Client: What is the target?

Consultant: A hemerythrin-like domain-containing protein from Rhodoferax, possibly just one domain of it. The site is a mostly helical surface mixing hydrophobic and charged side chains.

Client: The target sequence is: MPTPPDSSSAALIEHILNTFHEGHRRDLPALINLARQLPTTGAAPSFADELQALMLDLEAHMFKEEMRLFPMMEQGGNTLIGLLINDMEQEHARHSQHTPQMTARLAALQVPPDHQTTLNALRTGWQAFLDELAQHVAAEDNGLFLMFKTPDTDV

The starting minibinder, our first baseline, is: MSEEVDELEREFNEIMLEFFDEFMDIAEDLQRLLRALEARRERREARGGDEEEEEALLALEDIIFSIILKLLGIMRGIYKLFKEFIKELRR

Structure prediction before any mutation:
Amino acid sequence: MPTPPDSSSAALIEHILNTFHEGHRRDLPALINLARQLPTTGAAPSFADELQALMLDLEAHMFKEEMRLFPMMEQGGNTLIGLLINDMEQEHARHSQHTPQMTARLAALQVPPDHQTTLNALRTGWQAFLDELAQHVAAEDNGLFLMFKTPDTDV
Amino acid sequence: MSEEVDELEREFNEIMLEFFDEFMDIAEDLQRLLRALEARRERREARGGDEEEEEALLALEDIIFSIILKLLGIMRGIYKLFKEFIKELRR
Repeated sequence: MPTPPDSSSAALIEHILNTFHEGHRRDLPALINLARQLPTTGAAPSFADELQALMLDLEAHMFKEEMRLFPMMEQGGNTLIGLLINDMEQEHARHSQHTPQMTARLAALQVPPDHQTTLNALRTGWQAFLDELAQHVAAEDNGLFLMFKTPDTDV
Repeated sequence: MSEEVDELEREFNEIMLEFFDEFMDIAEDLQRLLRALEARRERREARGGDEEEEEALLALEDIIFSIILKLLGIMRGIYKLFKEFIKELRR
């Protein structure tokens, strides 16, 4: 038996905030600190730089959801919500297109033996982050956003 | 009362987004500085650079990263305090 629509979207918003947004804010700085411990390879940008850029991009994304989109949803939506949802979906797609390149770069990285434990922790943490990000995007694109989405009319 | 609180929340959220834009501009400038320092460190390593200079550049990079995190944390803290205030007004 489905919950009422307002109760359903509010519960999903709270889940996204407490699990995914808070998790990314906790976990990305930890990954960046691990990456900054590794020796520099001379290639620019470094993997730590890519993680930092991803962190700032994700913070901007999450703040737009928290301060504009989610409050709009909690108030029942409006005529602008479809545009905001479309913007968020495009940002999700951009992240999905870029992170496989980061994964391949991390997989190919070689470090001296005394840094191998750090690299292993970074690889494990990166995969865990990607899994959480995929679940975050799915909860939004395939759950929450569908509750408020007006079909894209290409105009 | 509830409509007045909703309006207050909407007005605060818009003000917070304006301040957030300014905070993100600062964070982006700091990240550009961080990248420039890393690039300088990499060029000096390629030329057999001084280990003391490398350590100083790494320390500066750590400080800049810490500042970025503090800026984001302050913004979230202010927002969380307001959300708790709004929750109390709705009780």

Consultant: Every structure and binding outcome here is a computational prediction, not a measurement. Each round mutates the baseline, and only an improvement replaces it.

Client: Round 1 is F65Y with M75E. Binder F65 rests on target I32 and Q52, while M75 grazes target F63. How does the pair change affinity?

Consultant: It probably lowers it. Y65 meets target Q52, M55 and L56, and E75 lies against F63 and M67, where a charge may be unwelcome. Either mutation could be responsible. The pose also shifts: binder F20 gains target K64, M67 and R68, while binder R10 and E14 lose their polar links.

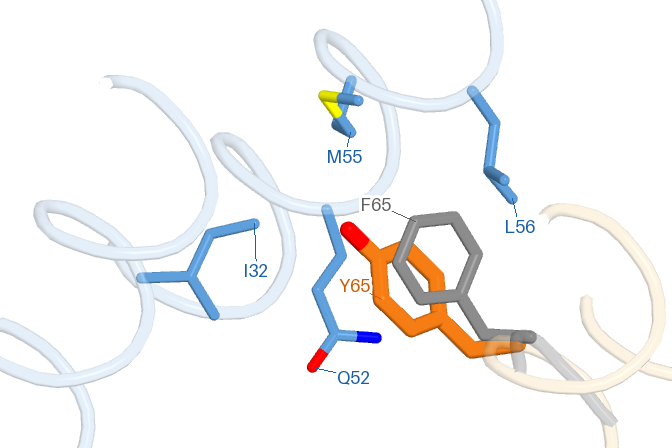
F65Y near target I32, Q52, M55 and L56, with the old side chain gray, the new one orange and target residues blue. In every panel, a dashed line is a polar contact in that particular model; only those that persist from model to model count as bonds in the text.

Client: Round 2 is A27S, where the alanine touches target L56. Briefly, what happens to binding?

Consultant: Predicted binding stays about as is. The pose shifts similarly and S27 has no lasting contact, so the alanine seems to contribute little.

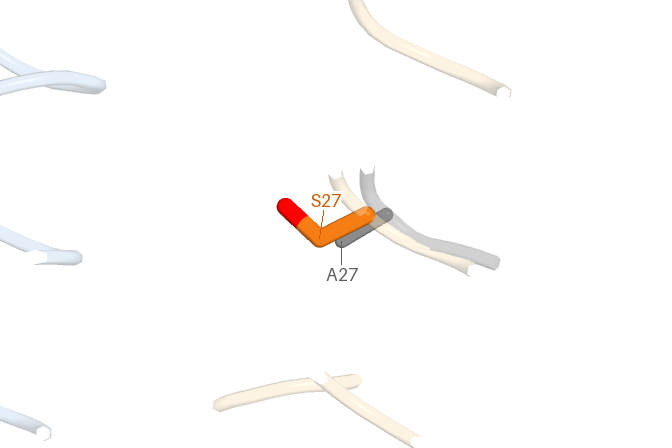
A27S, with no target residue close enough to draw.

Client: Round 3 pairs F20N with E45D. Binder F20 sits on target A60 and F63, and E45 brushes T40. Good idea or bad?

Consultant: Neither, really; modelled binding holds steady. N20 keeps target F63, and D45 has no stable partner. Binder M16 picks up F63, perhaps offsetting the lost ring.

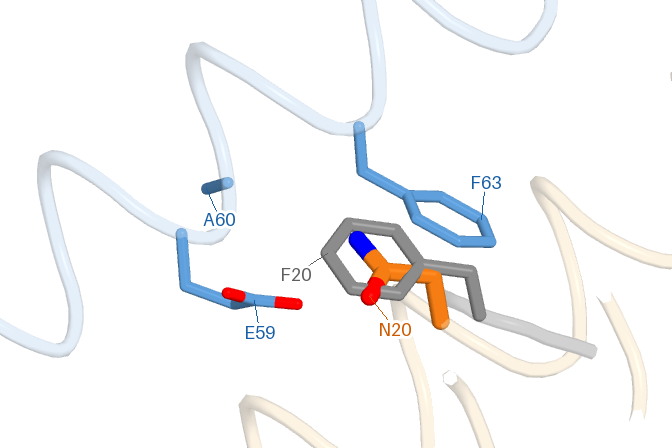
F20N beside target E59, A60 and F63.

Client: Round 4 is A27W, replacing that alanine against target L56. Should I prioritize it?

Consultant: No, predicted binding falls. W27 reaches target L56, E59 and A60 in a shifted pose. Since serine is tolerated, the indole may be too bulky despite its added contacts.

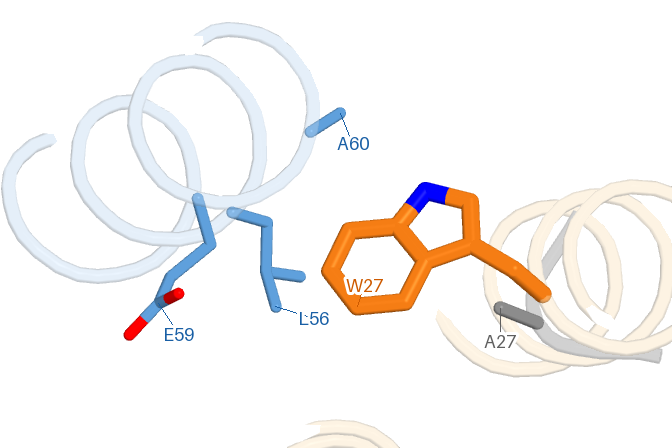
A27W beside target L56, E59 and A60.

Client: Round 5 is E61I with D62H. Binder E61 skims target R36, and D62 forms a salt bridge with it. True or false: this weakens binding.

Consultant: False; computed binding barely moves. The binder adopts a different pose, with I61 making no regular contact and H62 grazing target A53 and L56. That rearrangement may make up for the bridge.

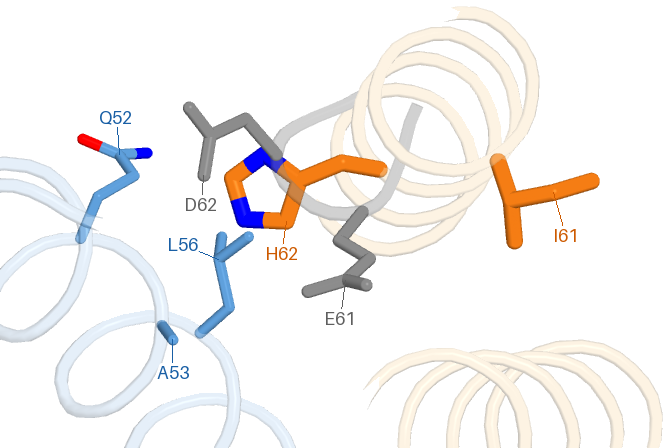
E61I and D62H near target Q52, A53 and L56.

Client: Round 6 combines F65Y and R76T. Binder F65 contacts target I32 and Q52; R76 bridges to E59 and leans on F63 and the like-charged R25. How does affinity respond?

Consultant: It probably drops. The pose shifts, Y65 meets target Q52 and L56, and short T76 only skims its neighbours. Both tyrosine variants lose target I32 and fare worse, hinting that the hydroxyl fits poorly, but neither isolates it.

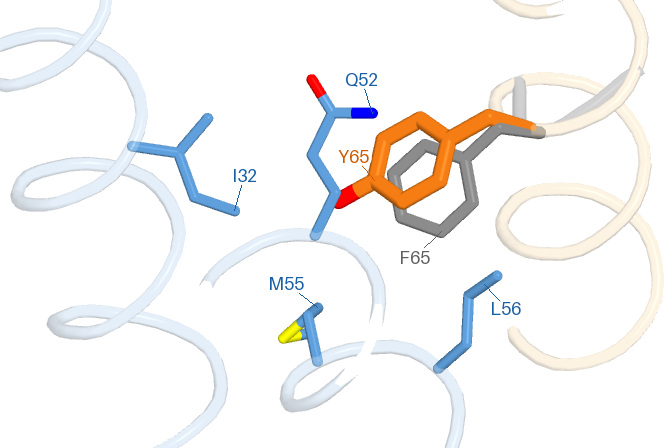
F65Y among target I32, Q52, M55 and L56.

Client: Round 7 is M16I, where the methionine lies against target M67. What is the effect, in brief?

Consultant: It erodes predicted binding. I16 still touches target M67, and binder E42 loses target G42, which hardly explains it. A branched side chain may fit less well than flexible methionine.

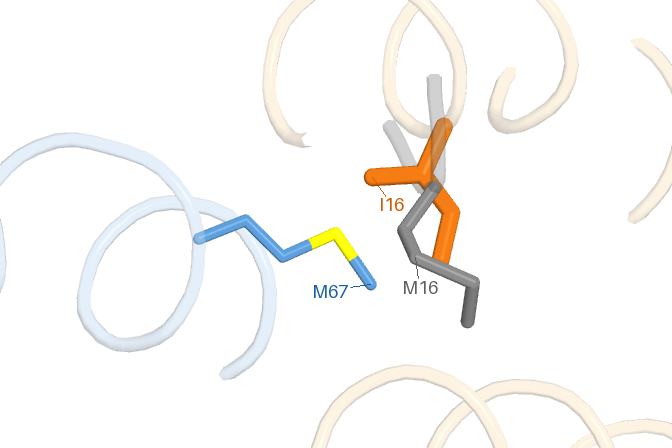
M16I next to target M67.

Client: Round 8 is R10H with K80D. Binder R10 hydrogen-bonds to target Q75, and K80 pairs with E22. Good move or bad?

Consultant: Neither; expected binding is about level. Both contacts vanish, while binder R76 switches from target E59 to E22. These polar links look dispensable.

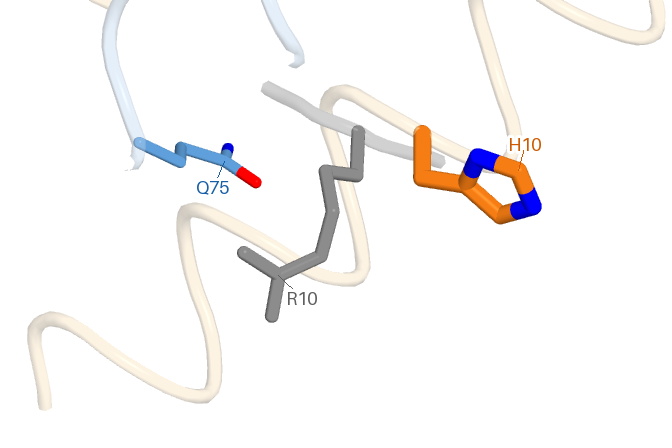
R10H near target Q75.

Client: Round 9 is E45R, where the glutamate just reaches target T40. Does it deserve priority?

Consultant: Not particularly; predicted binding is essentially unchanged. R45 hydrogen-bonds to target T40, but such a bond may gain little over bonding to water.

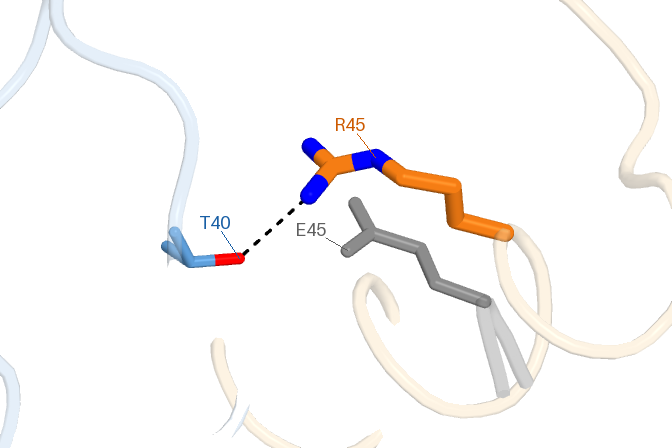
E45R beside target T40.

Client: Round 10 is R35Y, where the arginine rests on target D49. True or false: the binder gets weaker.

Consultant: False; modelled binding hardly changes. The pose shifts and Y35 only brushes target A53 and L56, suggesting the D49 contact is not essential.

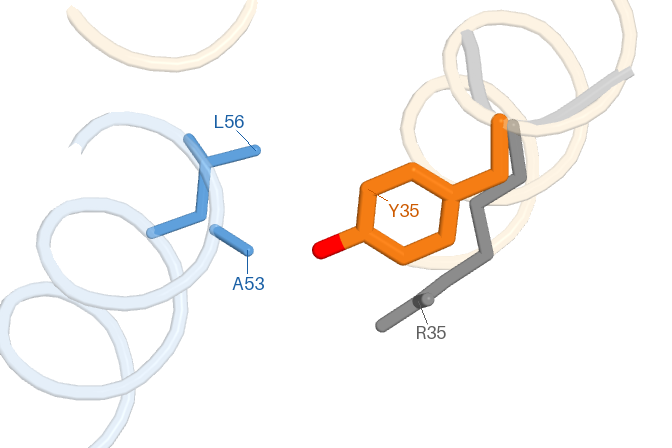
R35Y near target A53 and L56.

Client: Round 11 brings Q31K and L58N. Binder Q31 contacts target Q52 and L56, and L58 grazes R36. What happens to affinity?

Consultant: It probably falls. K31 only skims target Q52 and A53, N58 still grazes R36, and binder R10, R35 and E42 lose contacts. Looser packing or asparagine's low helix propensity could contribute; the mutations can't be separated here.

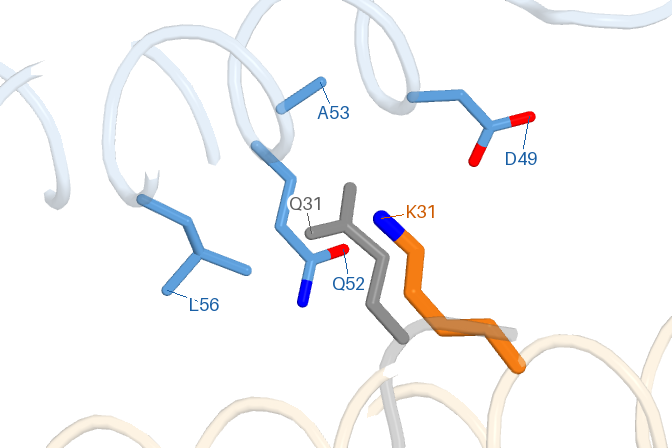
Q31K near target D49, Q52, A53 and L56.

Client: Round 12 is E38Q. The glutamate hydrogen-bonds to target S46 and sits near D49. How does binding change?

Consultant: Predicted binding gets a boost, so E38Q joins the baseline. Q38 hydrogen-bonds to target Q52, and the neutral amide likely relieves repulsion from D49. Binder F20 again shifts onto target K64, M67 and R68, but weaker variants share that shift, so it alone can't explain the gain.

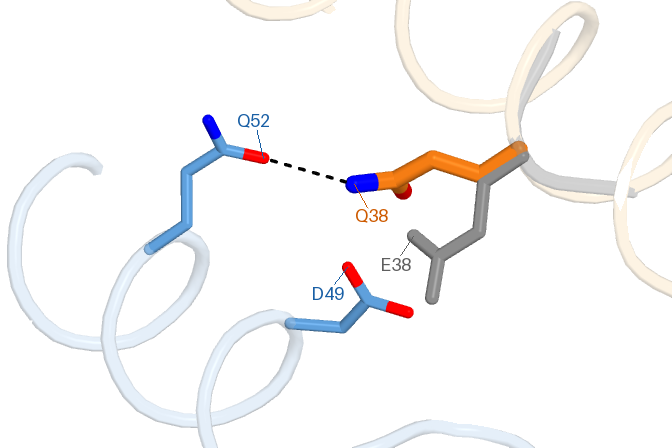
E38Q beside target D49 and Q52.

Client: Round 13 is Q31K with L72F. Binder Q31 now touches target L56, and L72 lies on E59 and F63. Good idea or bad?

Consultant: Good idea; computed affinity rises, and both enter the baseline. K31 keeps target L56, while F72 covers E59, A60 and F63. The larger ring plausibly fills this patch better, though neither mutation's share is isolated.

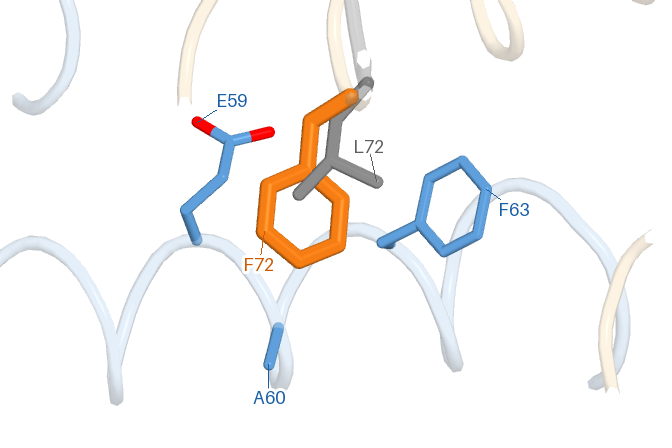
L72F against target E59, A60 and F63.

Client: Round 14 is R76W. The arginine now leans on target R25 despite their like charges. Should I prioritize it?

Consultant: No, expected binding falls. W76 contacts target L17 and E66 instead. The like charge is gone, but this largely polar area may not suit an indole without other changes.

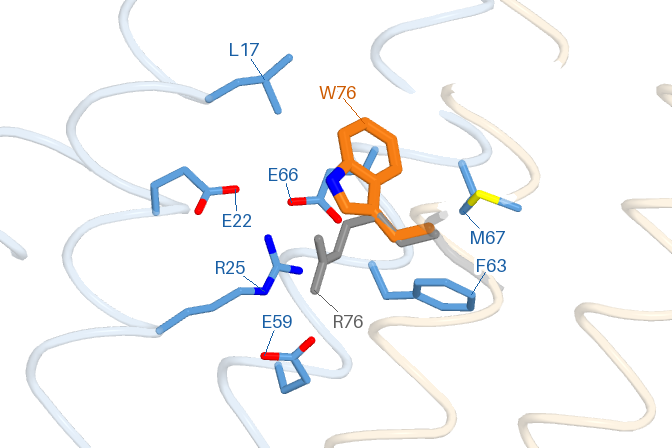
R76W among target L17, E22, R25 and E66.

Client: Round 15 pairs M75R with R76W. Binder M75 rests on target F63, and R76 on R25. True or false: binding weakens.

Consultant: False; predicted binding stays close to the baseline. R75 keeps target F63 and bridges to E66, though near R25. W76 nestles among target L17, H21, E22, R25 and E66, hydrogen-bonding to E22. Compared with R76W alone, M75R seems to compensate, perhaps by restoring a positive charge near the glutamates.

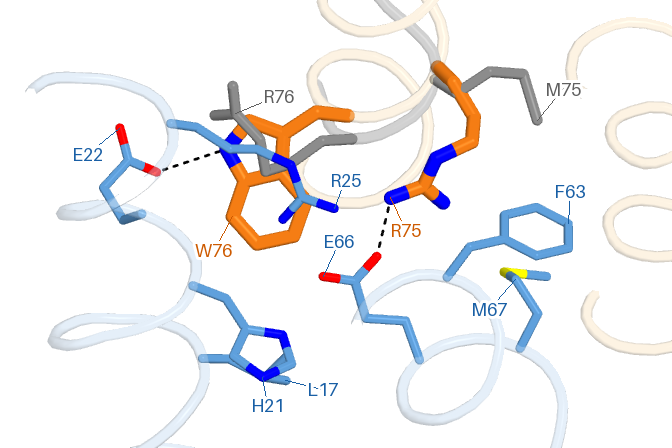
M75R and R76W near target E22, R25, F63 and E66.

Client: Round 16 is Y79M, where the tyrosine covers target M67 and P71. How does that affect affinity?

Consultant: It probably leaves it unchanged. M79 loses target P71 but keeps M67, which may be hydrophobic contact enough.

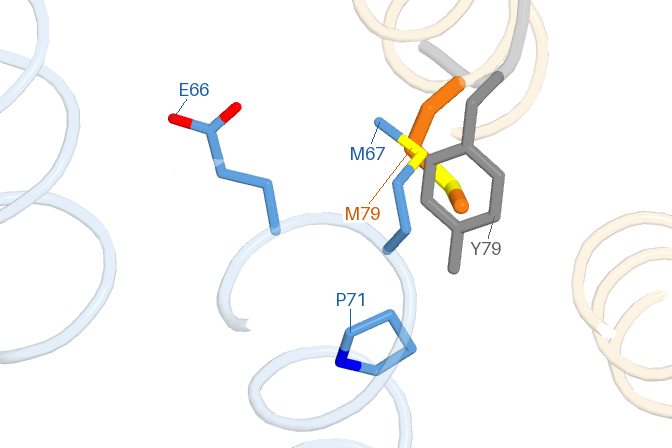
Y79M near target E66, M67 and P71.

Client: Round 17 is M24E with M75R. Both methionines press on target F63. Briefly, what does that do?

Consultant: It erodes predicted binding severely. E24 has no steady contact, while R75 keeps target F63 and bridges to E59. Binder F23 loses F63, and F20 loses target K64 and R68. I suspect glutamate disrupts the hydrophobic cluster, since R75 is tolerated alongside W76, but M24E never appears alone.

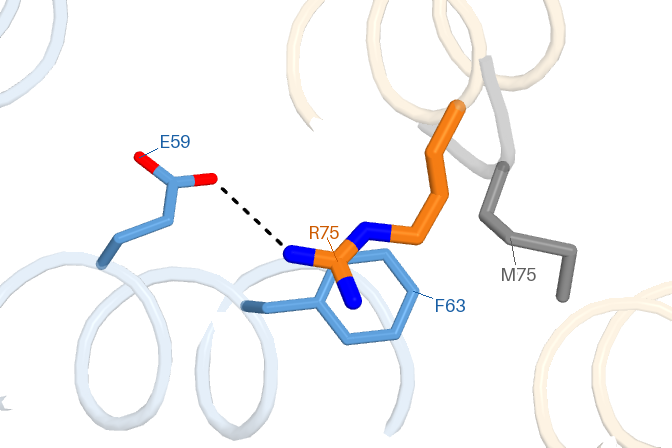
M75R beside target E59 and F63.

Client: Round 18 is Q38E with M75Q. Binder Q38 hydrogen-bonds to target Q52, and M75 contacts F63. Good move or bad?

Consultant: Bad move; modelled binding drops. E38 loses that bond and puts negative charge back near target D49, consistent with round 12. Q75 touches target F63 and M67, and its own effect is unclear.

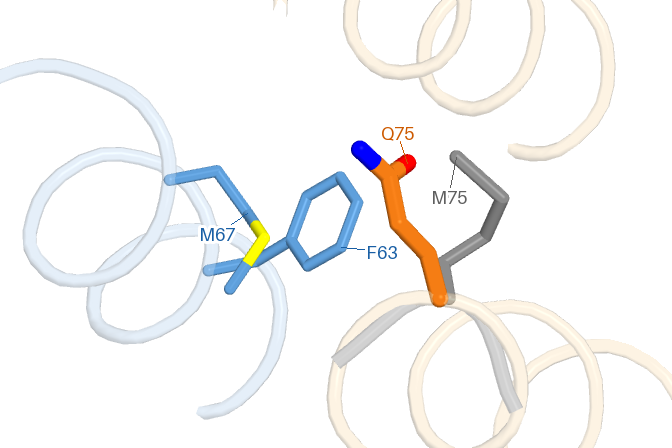
M75Q beside target F63 and M67.

Client: Which design comes out best?

Consultant: The round 13 baseline, carrying Q31K, E38Q and L72F. It is predicted to bind far better than the start, with a confidently modelled interface.

Its sequence is: MSEEVDELEREFNEIMLEFFDEFMDIAEDLKRLLRALQARRERREARGGDEEEEEALLALEDIIFSIILKLFGIMRGIYKLFKEFIKELRR

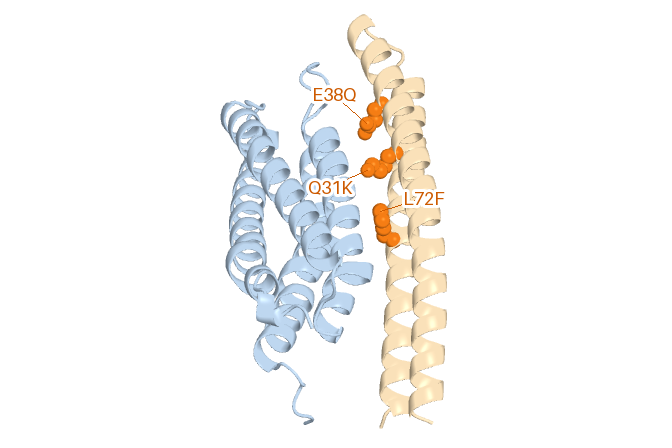
The final complex, with the target pale blue, the binder pale orange and side chains differing from the start as orange spheres.

Client: So what does this target want?

Consultant: The predictions favor hydrophobic cover for target F63, supplied by binder F20, F23, M24, F72 and M75, although position 20 tolerates asparagine in an early variant. Binder F65, I68 and L69 cover the neighbouring patch around target M55 and L56, and tyrosine or methionine at 79 suits target M67.

The clearest single preference is a neutral amide at binder 38, bonding to target Q52 without repelling D49. The models also favor phenylalanine at 72 together with lysine at 31, while several polar contacts look interchangeable.

They disfavor glutamate at binder 38, tryptophan at 27, isoleucine at 16 and tryptophan at 76 on its own. On evidence from paired mutations only, also avoid tyrosine at 65 and acidic residues at 24 or 75, beside target F63.